# Design review: a helical minibinder against CyaY

The starting design is an 89-residue minibinder that lays two helices across the β-sheet of CyaY, an iron-sulfur cluster assembly protein from Betaproteobacteria. Every structure and effect described here is predicted, and none rests on a binding measurement.

Target sequence: MLPDNLSMRAASPAGVVPVPISMNDRDFLLASQTVLDTVRDAFDDSGLGDALLTGNVLTLEFDDGSQIIVNRHEASQEVWVAARAGGFHFRQQDGVWRDTRDQAELMERLAGLISGQAGERFSF

Starting design: MSKEEQMRKELEEFFSALLKENEQVLRVAKAMGADQEVYDALAEAYSEKIRKVARKRGEKYGAEELAEKIEKKALEKLKEIFKRVLSEQ

Along binder helix 1, L18 and E21 sit by target G65 and S66, and E21 forms a salt bridge with target R84. Binder V25, V28 and M32 gather around target A82, with M32 reaching to target W80 and H89.

On helix 2, binder E37 hydrogen-bonds to target N56. Binder V38, A41, L42, A45 and Y46 rest against target N71, V57, I69, T59 and Q67, respectively, while binder K49 and K52 form salt bridges with target E61 and D50.

All mutations are in the binder. Each design is compared with the parent sequence, meaning the best design up to that point.

## 1. L42M and E48D

Together, L42M and E48D are expected to reduce affinity sharply. In the parent sequence, binder L42 lies against target I69, while E48 only grazes target L52. The mutations make the first side chain more flexible and shorten the second. The variant cannot be placed reliably on the target, and neither mutation can be blamed alone. The pair is dropped.

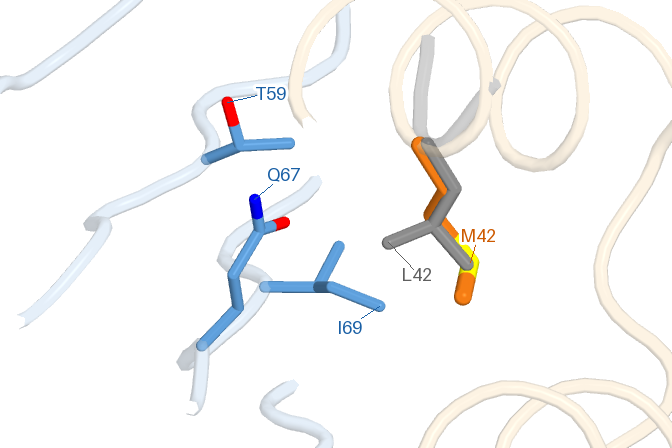
L42M, overlaid on the parent pose, with the old side chain in gray, the new one in orange and target T59, Q67 and I69 in blue. Dashes in these pictures mark polar contacts in a single prediction; the text follows the consensus of the predictions, so the two can differ.

## 2. A41L

A41L is predicted to be severely damaging. The alanine methyl sits directly against target V57, and with leucine no dependable binding mode emerges. Helix 2 probably runs too close to the sheet here to admit a larger side chain, so alanine stays.

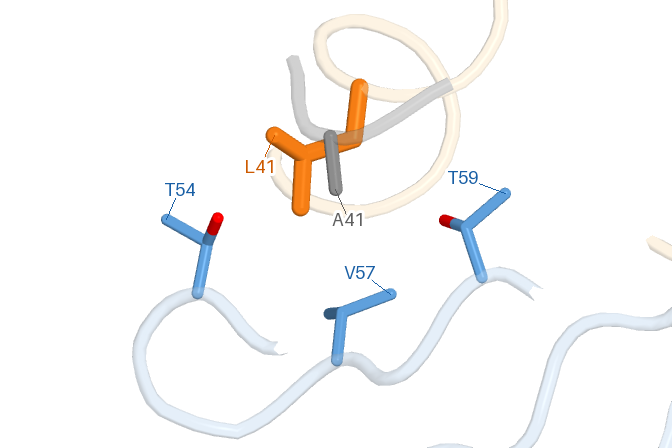
A41L beside target T54, V57 and T59.

## 3. E21M

With E21M, predicted affinity increases greatly. Methionine gives up the salt bridge to target R84, keeps the contact with S66 and extends to target D64 and G65. Elsewhere, binder D35 gains a hydrogen bond to target H73. A plausible reading is that a negative charge beside the target's acidic D63 and D64 costs more than the salt bridge returns. E21M joins the parent sequence.

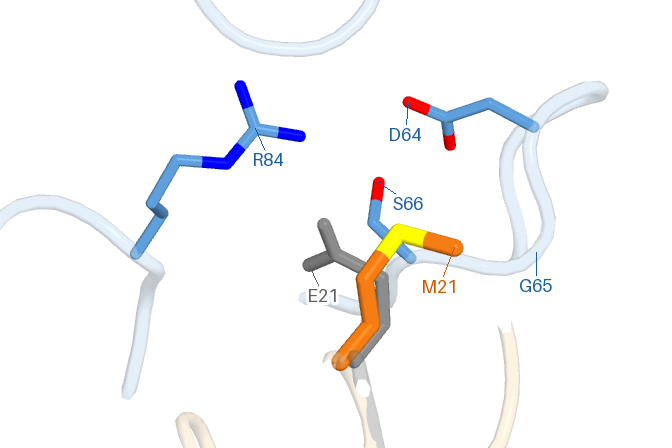
E21M with target D64, G65, S66 and R84.

## 4. L18R and V25E

The design carrying L18R and V25E is expected to be a much weaker binder. In the parent sequence, L18 covers target G65, and V25 meets the nonpolar side chains of target I69 and A82. The variant has no well-defined placement. Burying charges at these sites is a likely cost, though the two effects cannot be separated. Neither mutation is kept.

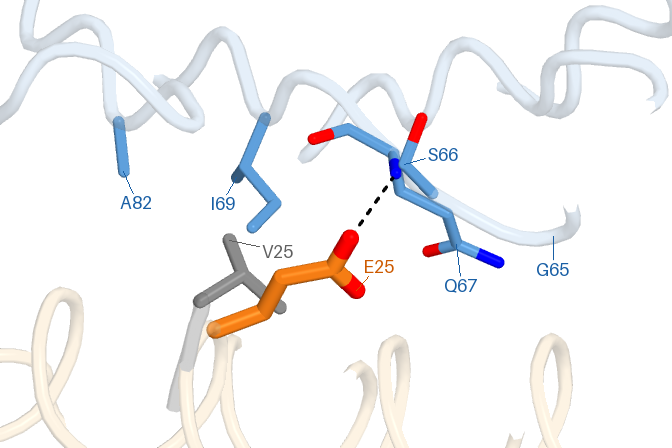
V25E among target G65, S66, Q67, I69 and A82.

## 5. V25I and M32T

Predicted affinity decreases steeply when V25I is combined with M32T. Isoleucine retains target I69 and A82 and adds A83. Methionine had spanned target W80 to A82 and G87 to H89, whereas threonine touches only G87 and makes a backbone hydrogen bond to H89. Binder D35, A45 and K52 also lose their links to target H73, T59 and D50. The shrunken footprint at position 32 seems the likelier cause, but it is not isolated. The parent sequence stands.

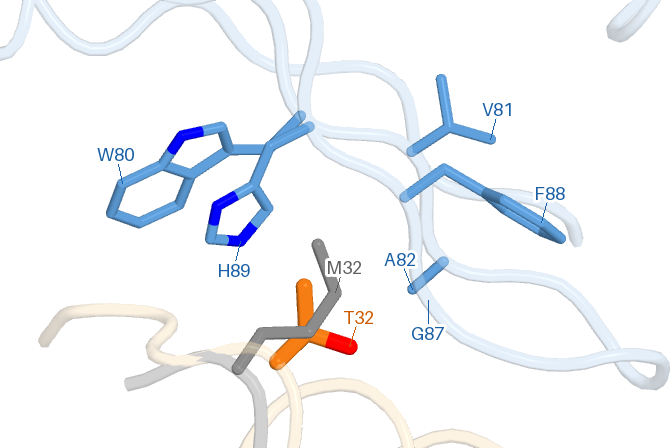
M32T against target W80 to A82 and G87 to H89.

## 6. K49H

K49H is expected to reduce affinity by a wide margin. The lysine lies along target E61 and pairs with its charge, while the histidine variant yields no trustworthy complex. A shorter, stiffer and mostly neutral side chain may lack both the reach and the charge suited to this acidic edge of the sheet. Lysine is retained.

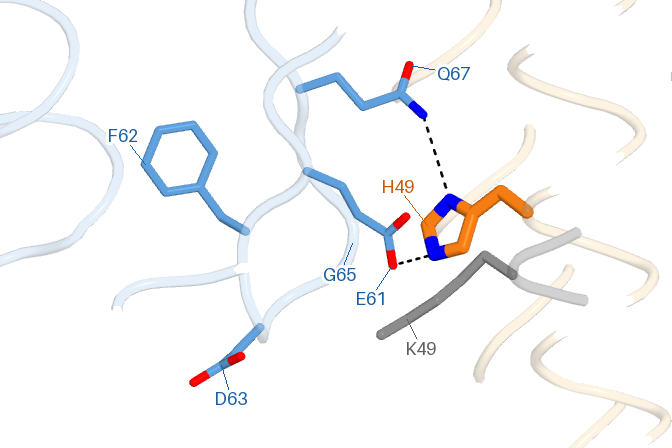
K49H near target E61, F62, D63, G65 and Q67.

## 7. D35H

D35H, in the loop between the two interface helices, is predicted to be highly damaging. Histidine preserves the hydrogen bond to target H73 and also leans against that residue, so the local contacts do not explain the result. Farther away, binder M21 loses target G65 and binder V25 loses target A82, which may reflect a shift of helix 1. The mutation is set aside.

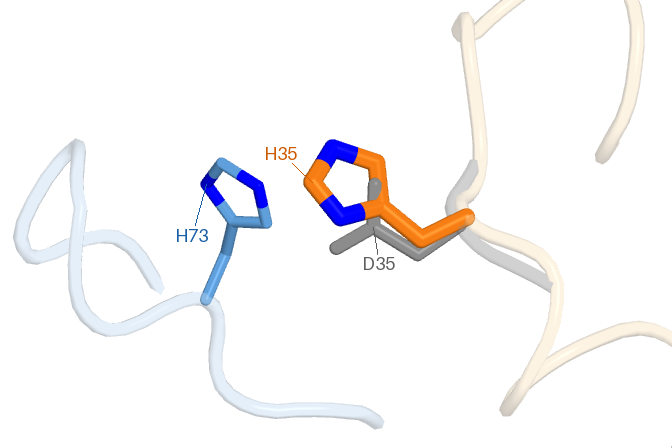
D35H next to target H73.

## 8. V38N

A much weaker binder is expected from V38N. In the parent sequence, valine nestles against target I69 and N71; with asparagine, the binding geometry becomes uncertain. The two residues are similar in size, which suggests that the problem is a polar amide shielded from water without suitable partners. Valine remains.

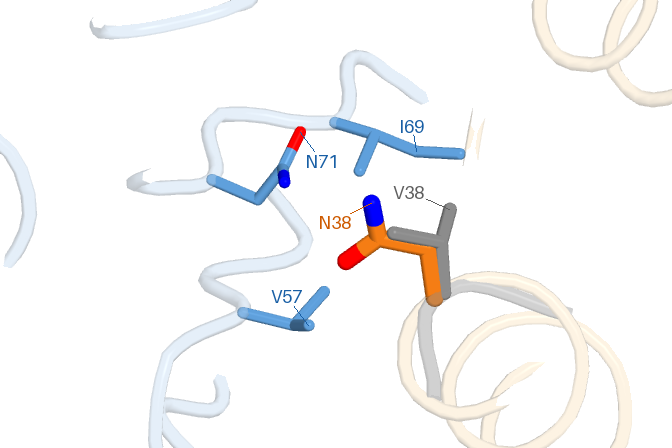
V38N, overlaid on the parent pose, with target V57, I69 and N71.

## 9. L42H and A45Q

With L42H and A45Q, predicted affinity decreases drastically. Binder L42 and A45 ordinarily meet target I69 and T59, but the variant's contacts cannot be assigned with confidence. Adding polar groups to this closely seated face of helix 2 is probably unfavorable, although either mutation could be responsible. Both are discarded.

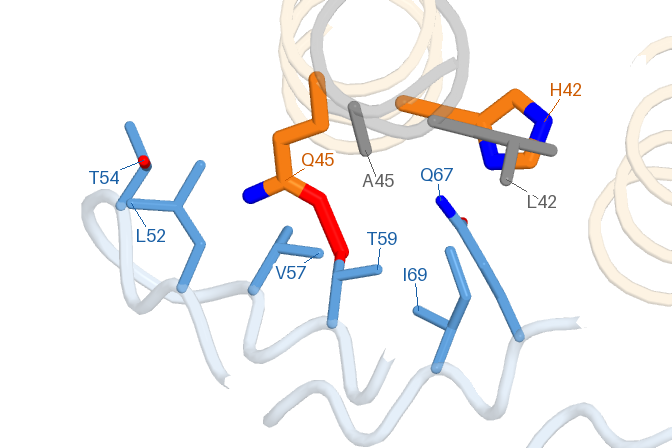
L42H and A45Q facing target L52, T54, V57, T59, Q67 and I69.

## 10. M32Y

M32Y is predicted to be strongly damaging. Methionine fits across the target strands bearing W80 to A82 and G87 to H89, and tyrosine leaves the binder without a convincing position. A rigid ring presumably cannot follow this surface as a flexible chain does. M32 stays in the parent sequence.

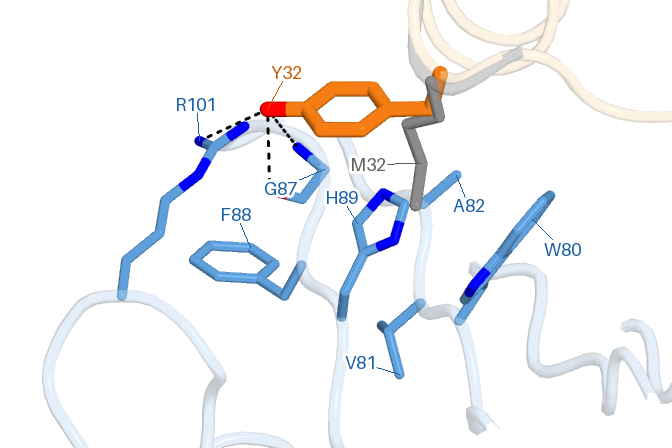
M32Y with target W80 to A82, G87 to H89 and R101.

## 11. L42M and E48R

Pairing L42M with E48R is expected to enhance affinity. Methionine maintains the contact with target I69, and arginine settles against target L52, where glutamate had no persistent contact. Binder F14 gains target D64, while binder V25 and V38 lose target I69 and the bond from binder D35 to target H73 disappears.

Design 1 also contains L42M, so the contrast points toward position 48. Arginine offers a long aliphatic stem and a positive charge that may suit the region around target D50 and E61. This remains an inference, since neither mutation appears alone and the two designs also differ at position 21. Both mutations are carried forward.

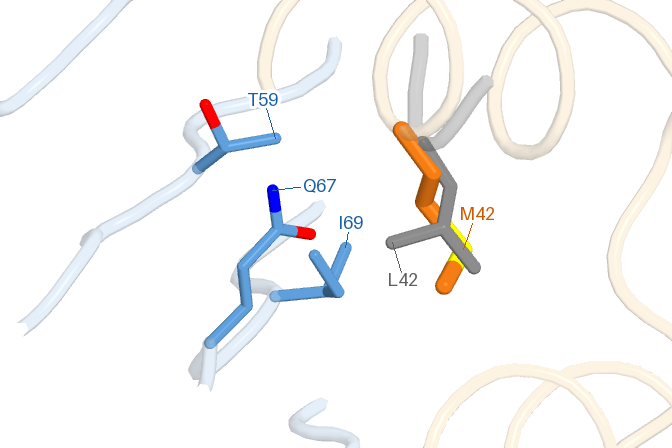
L42M beside target T59, Q67 and I69.

## 12. V25S and M42D

V25S with M42D is expected to give a far weaker binder. The parent residues cover target A82 and I69, respectively, and the variant has no reliable docked arrangement. Serine offers less nonpolar surface, and aspartate would bring a charge up against an isoleucine. Either could account for the loss, and neither is adopted.

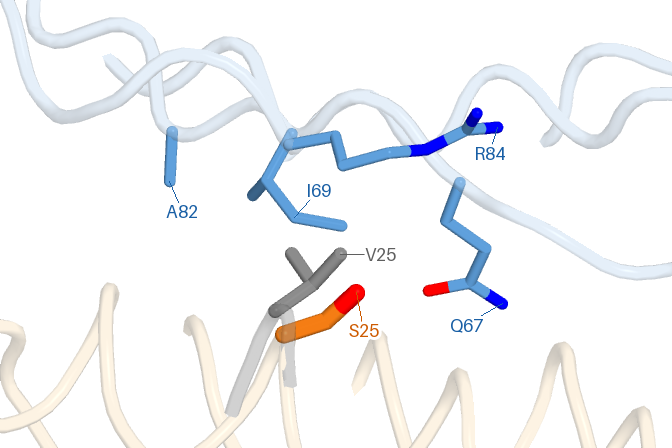
V25S, overlaid on the parent pose, with target Q67, I69, A82 and R84.

## 13. Y46A

Y46A is predicted to be highly advantageous. Tyrosine rests on target Q67, whereas alanine only brushes target E61 and Q67. The gains appear on helix 1: binder N22 now hydrogen-bonds to target Q67 and the backbone of G65, and binder V25 reaches target A83. Binder K49 loses its salt bridge to target E61. The bulky ring may have been preventing a closer fit around target Q67, so a residue in contact is not necessarily helping. Y46A enters the parent sequence.

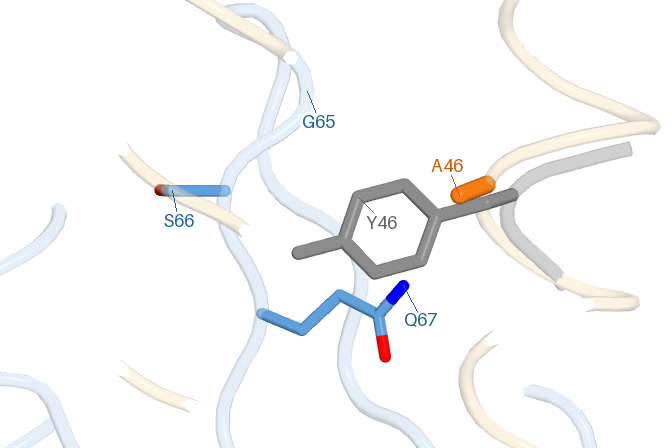
Y46A with target G65, S66 and Q67.

## 14. F14Y

F14Y leaves predicted affinity about the same. The ring still lies against target D64, and tyrosine adds hydrogen bonds to the backbone of target D63 and G65. Meanwhile, binder K49 loses its own bond to that D63 backbone. This exchange, along with the cost of taking a hydroxyl out of water, may cancel any gain. Phenylalanine is kept.

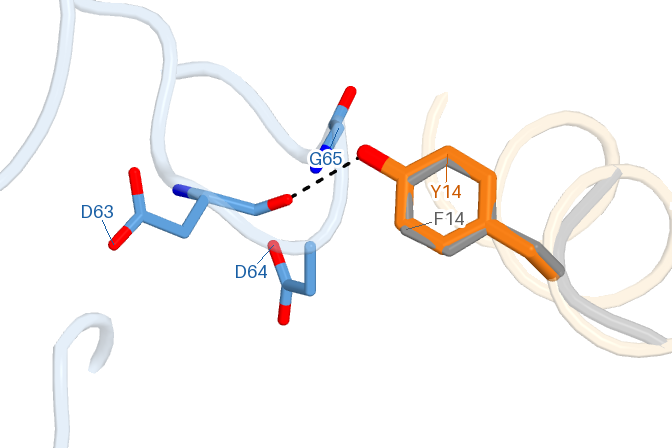
F14Y alongside target D63, D64 and G65.

## 15. K52Y

K52Y is predicted to be tolerated, with essentially no change in affinity. The salt bridge to target D50 is lost, and tyrosine finds no lasting partner. That ion pair probably contributes little, as is common at the wet rim of an interface. The parent sequence is unchanged.

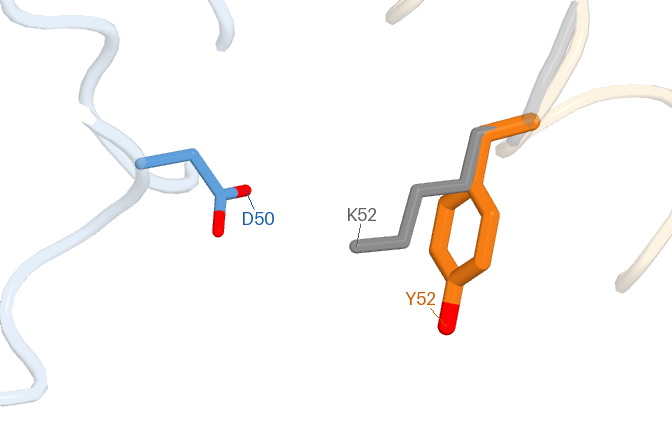
K52Y near target D50.

## 16. V25Q

V25Q is expected to reduce affinity. Valine contacts target A82 and A83, while glutamine turns to target Q67 and hydrogen-bonds to its backbone. The new bond apparently fails to repay the lost nonpolar packing, so valine stays.

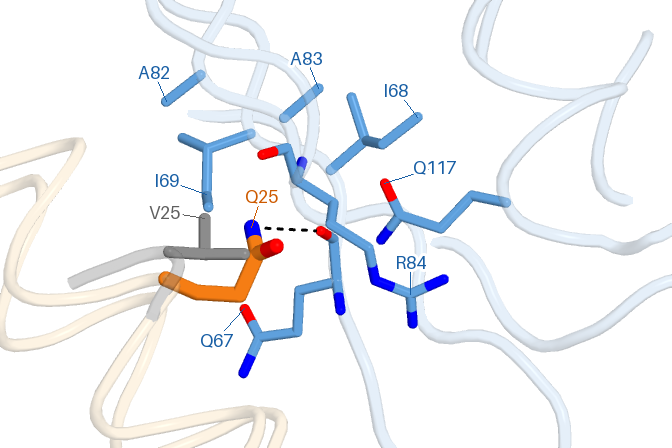
V25Q with target Q67 to I69 and A82 to R84.

## 17. M21T

Predicted affinity holds roughly steady with M21T. Threonine keeps target S66, lets go of D64 and hydrogen-bonds to target R84. Since a small polar residue does about as well as methionine, the gain in design 3 may owe more to removing glutamate than to adding hydrophobic surface. The parent sequence retains M21.

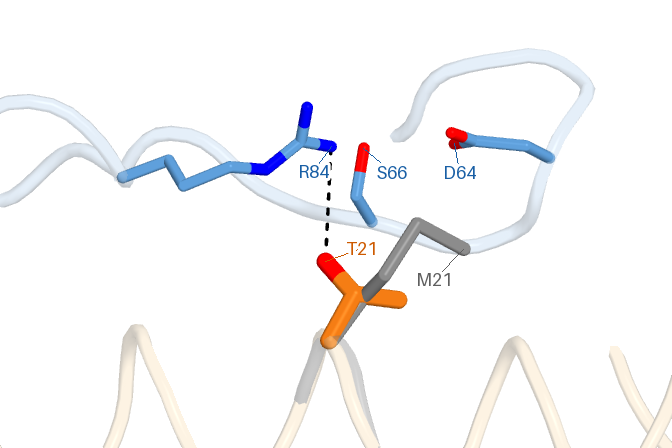
M21T among target D64, S66 and R84.

## 18. D35A and A45L

The combination of D35A and A45L is expected to be a weaker binder. Position 35 has no stable target contact before or after. Leucine extends from target T59 to L52, E61 and Q67, and binder V38 gains target V57. However, binder E37 loses its packing and backbone hydrogen bond with target N56, and binder K52 parts from target D50. The added bulk may displace helix 2, though an effect of D35A on the loop cannot be excluded. Neither mutation is kept.

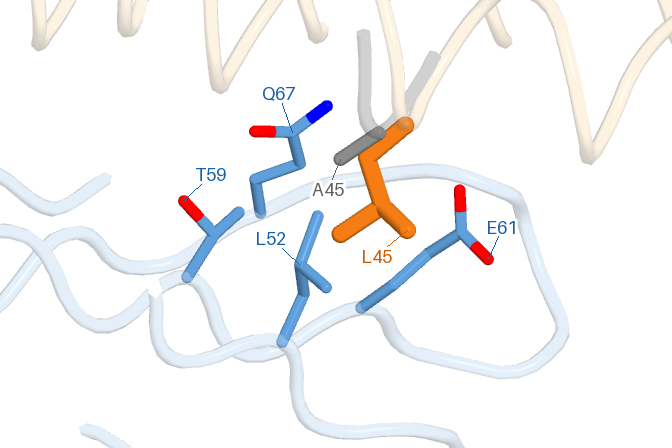
A45L against target L52, T59, E61 and Q67.

## The final design and what CyaY favors

The best of the series is design 13, which carries E21M, L42M, Y46A and E48R. It is expected to be a much stronger binder than the starting design, and its interface is modelled with confidence.

Final sequence: MSKEEQMRKELEEFFSALLKMNEQVLRVAKAMGADQEVYDAMAEAASRKIRKVARKRGEKYGAEELAEKIEKKALEKLKEIFKRVLSEQ

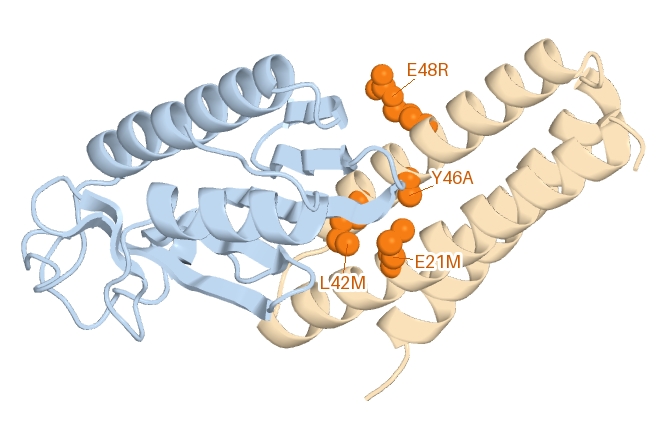
The final complex, with the target in pale blue, the binder in pale orange and side chains that differ from the start as orange spheres.

The predictions favor a closely fitted nonpolar center. On helix 1, that means valine at 25 against target A82 and A83, and flexible methionine at 32 across the strands bearing target W80 and H89. On helix 2, it means valine at 38 by target N71 and methionine or leucine at 42 over target I69. Alanine is preferred at binder positions 41, 45 and 46, and a small residue at 46 appears to let binder N22 bond to target G65 and Q67. The evidence for positions 18, 42, 45 and 48 comes only from paired mutations.

Along the target's acidic edge, the predictions favor an uncharged residue at binder position 21, lysine at 49 and, alongside M42, arginine at 48. Binder positions 14 and 52 accept tyrosine without predicted benefit. The changes to avoid are polar or charged groups in the nonpolar center, extra bulk where helix 2 lies close to the sheet, tyrosine at 32, and histidine at 35 or 49. Added contacts at one residue do not ensure higher predicted affinity; how both helices sit on the sheet appears to matter more.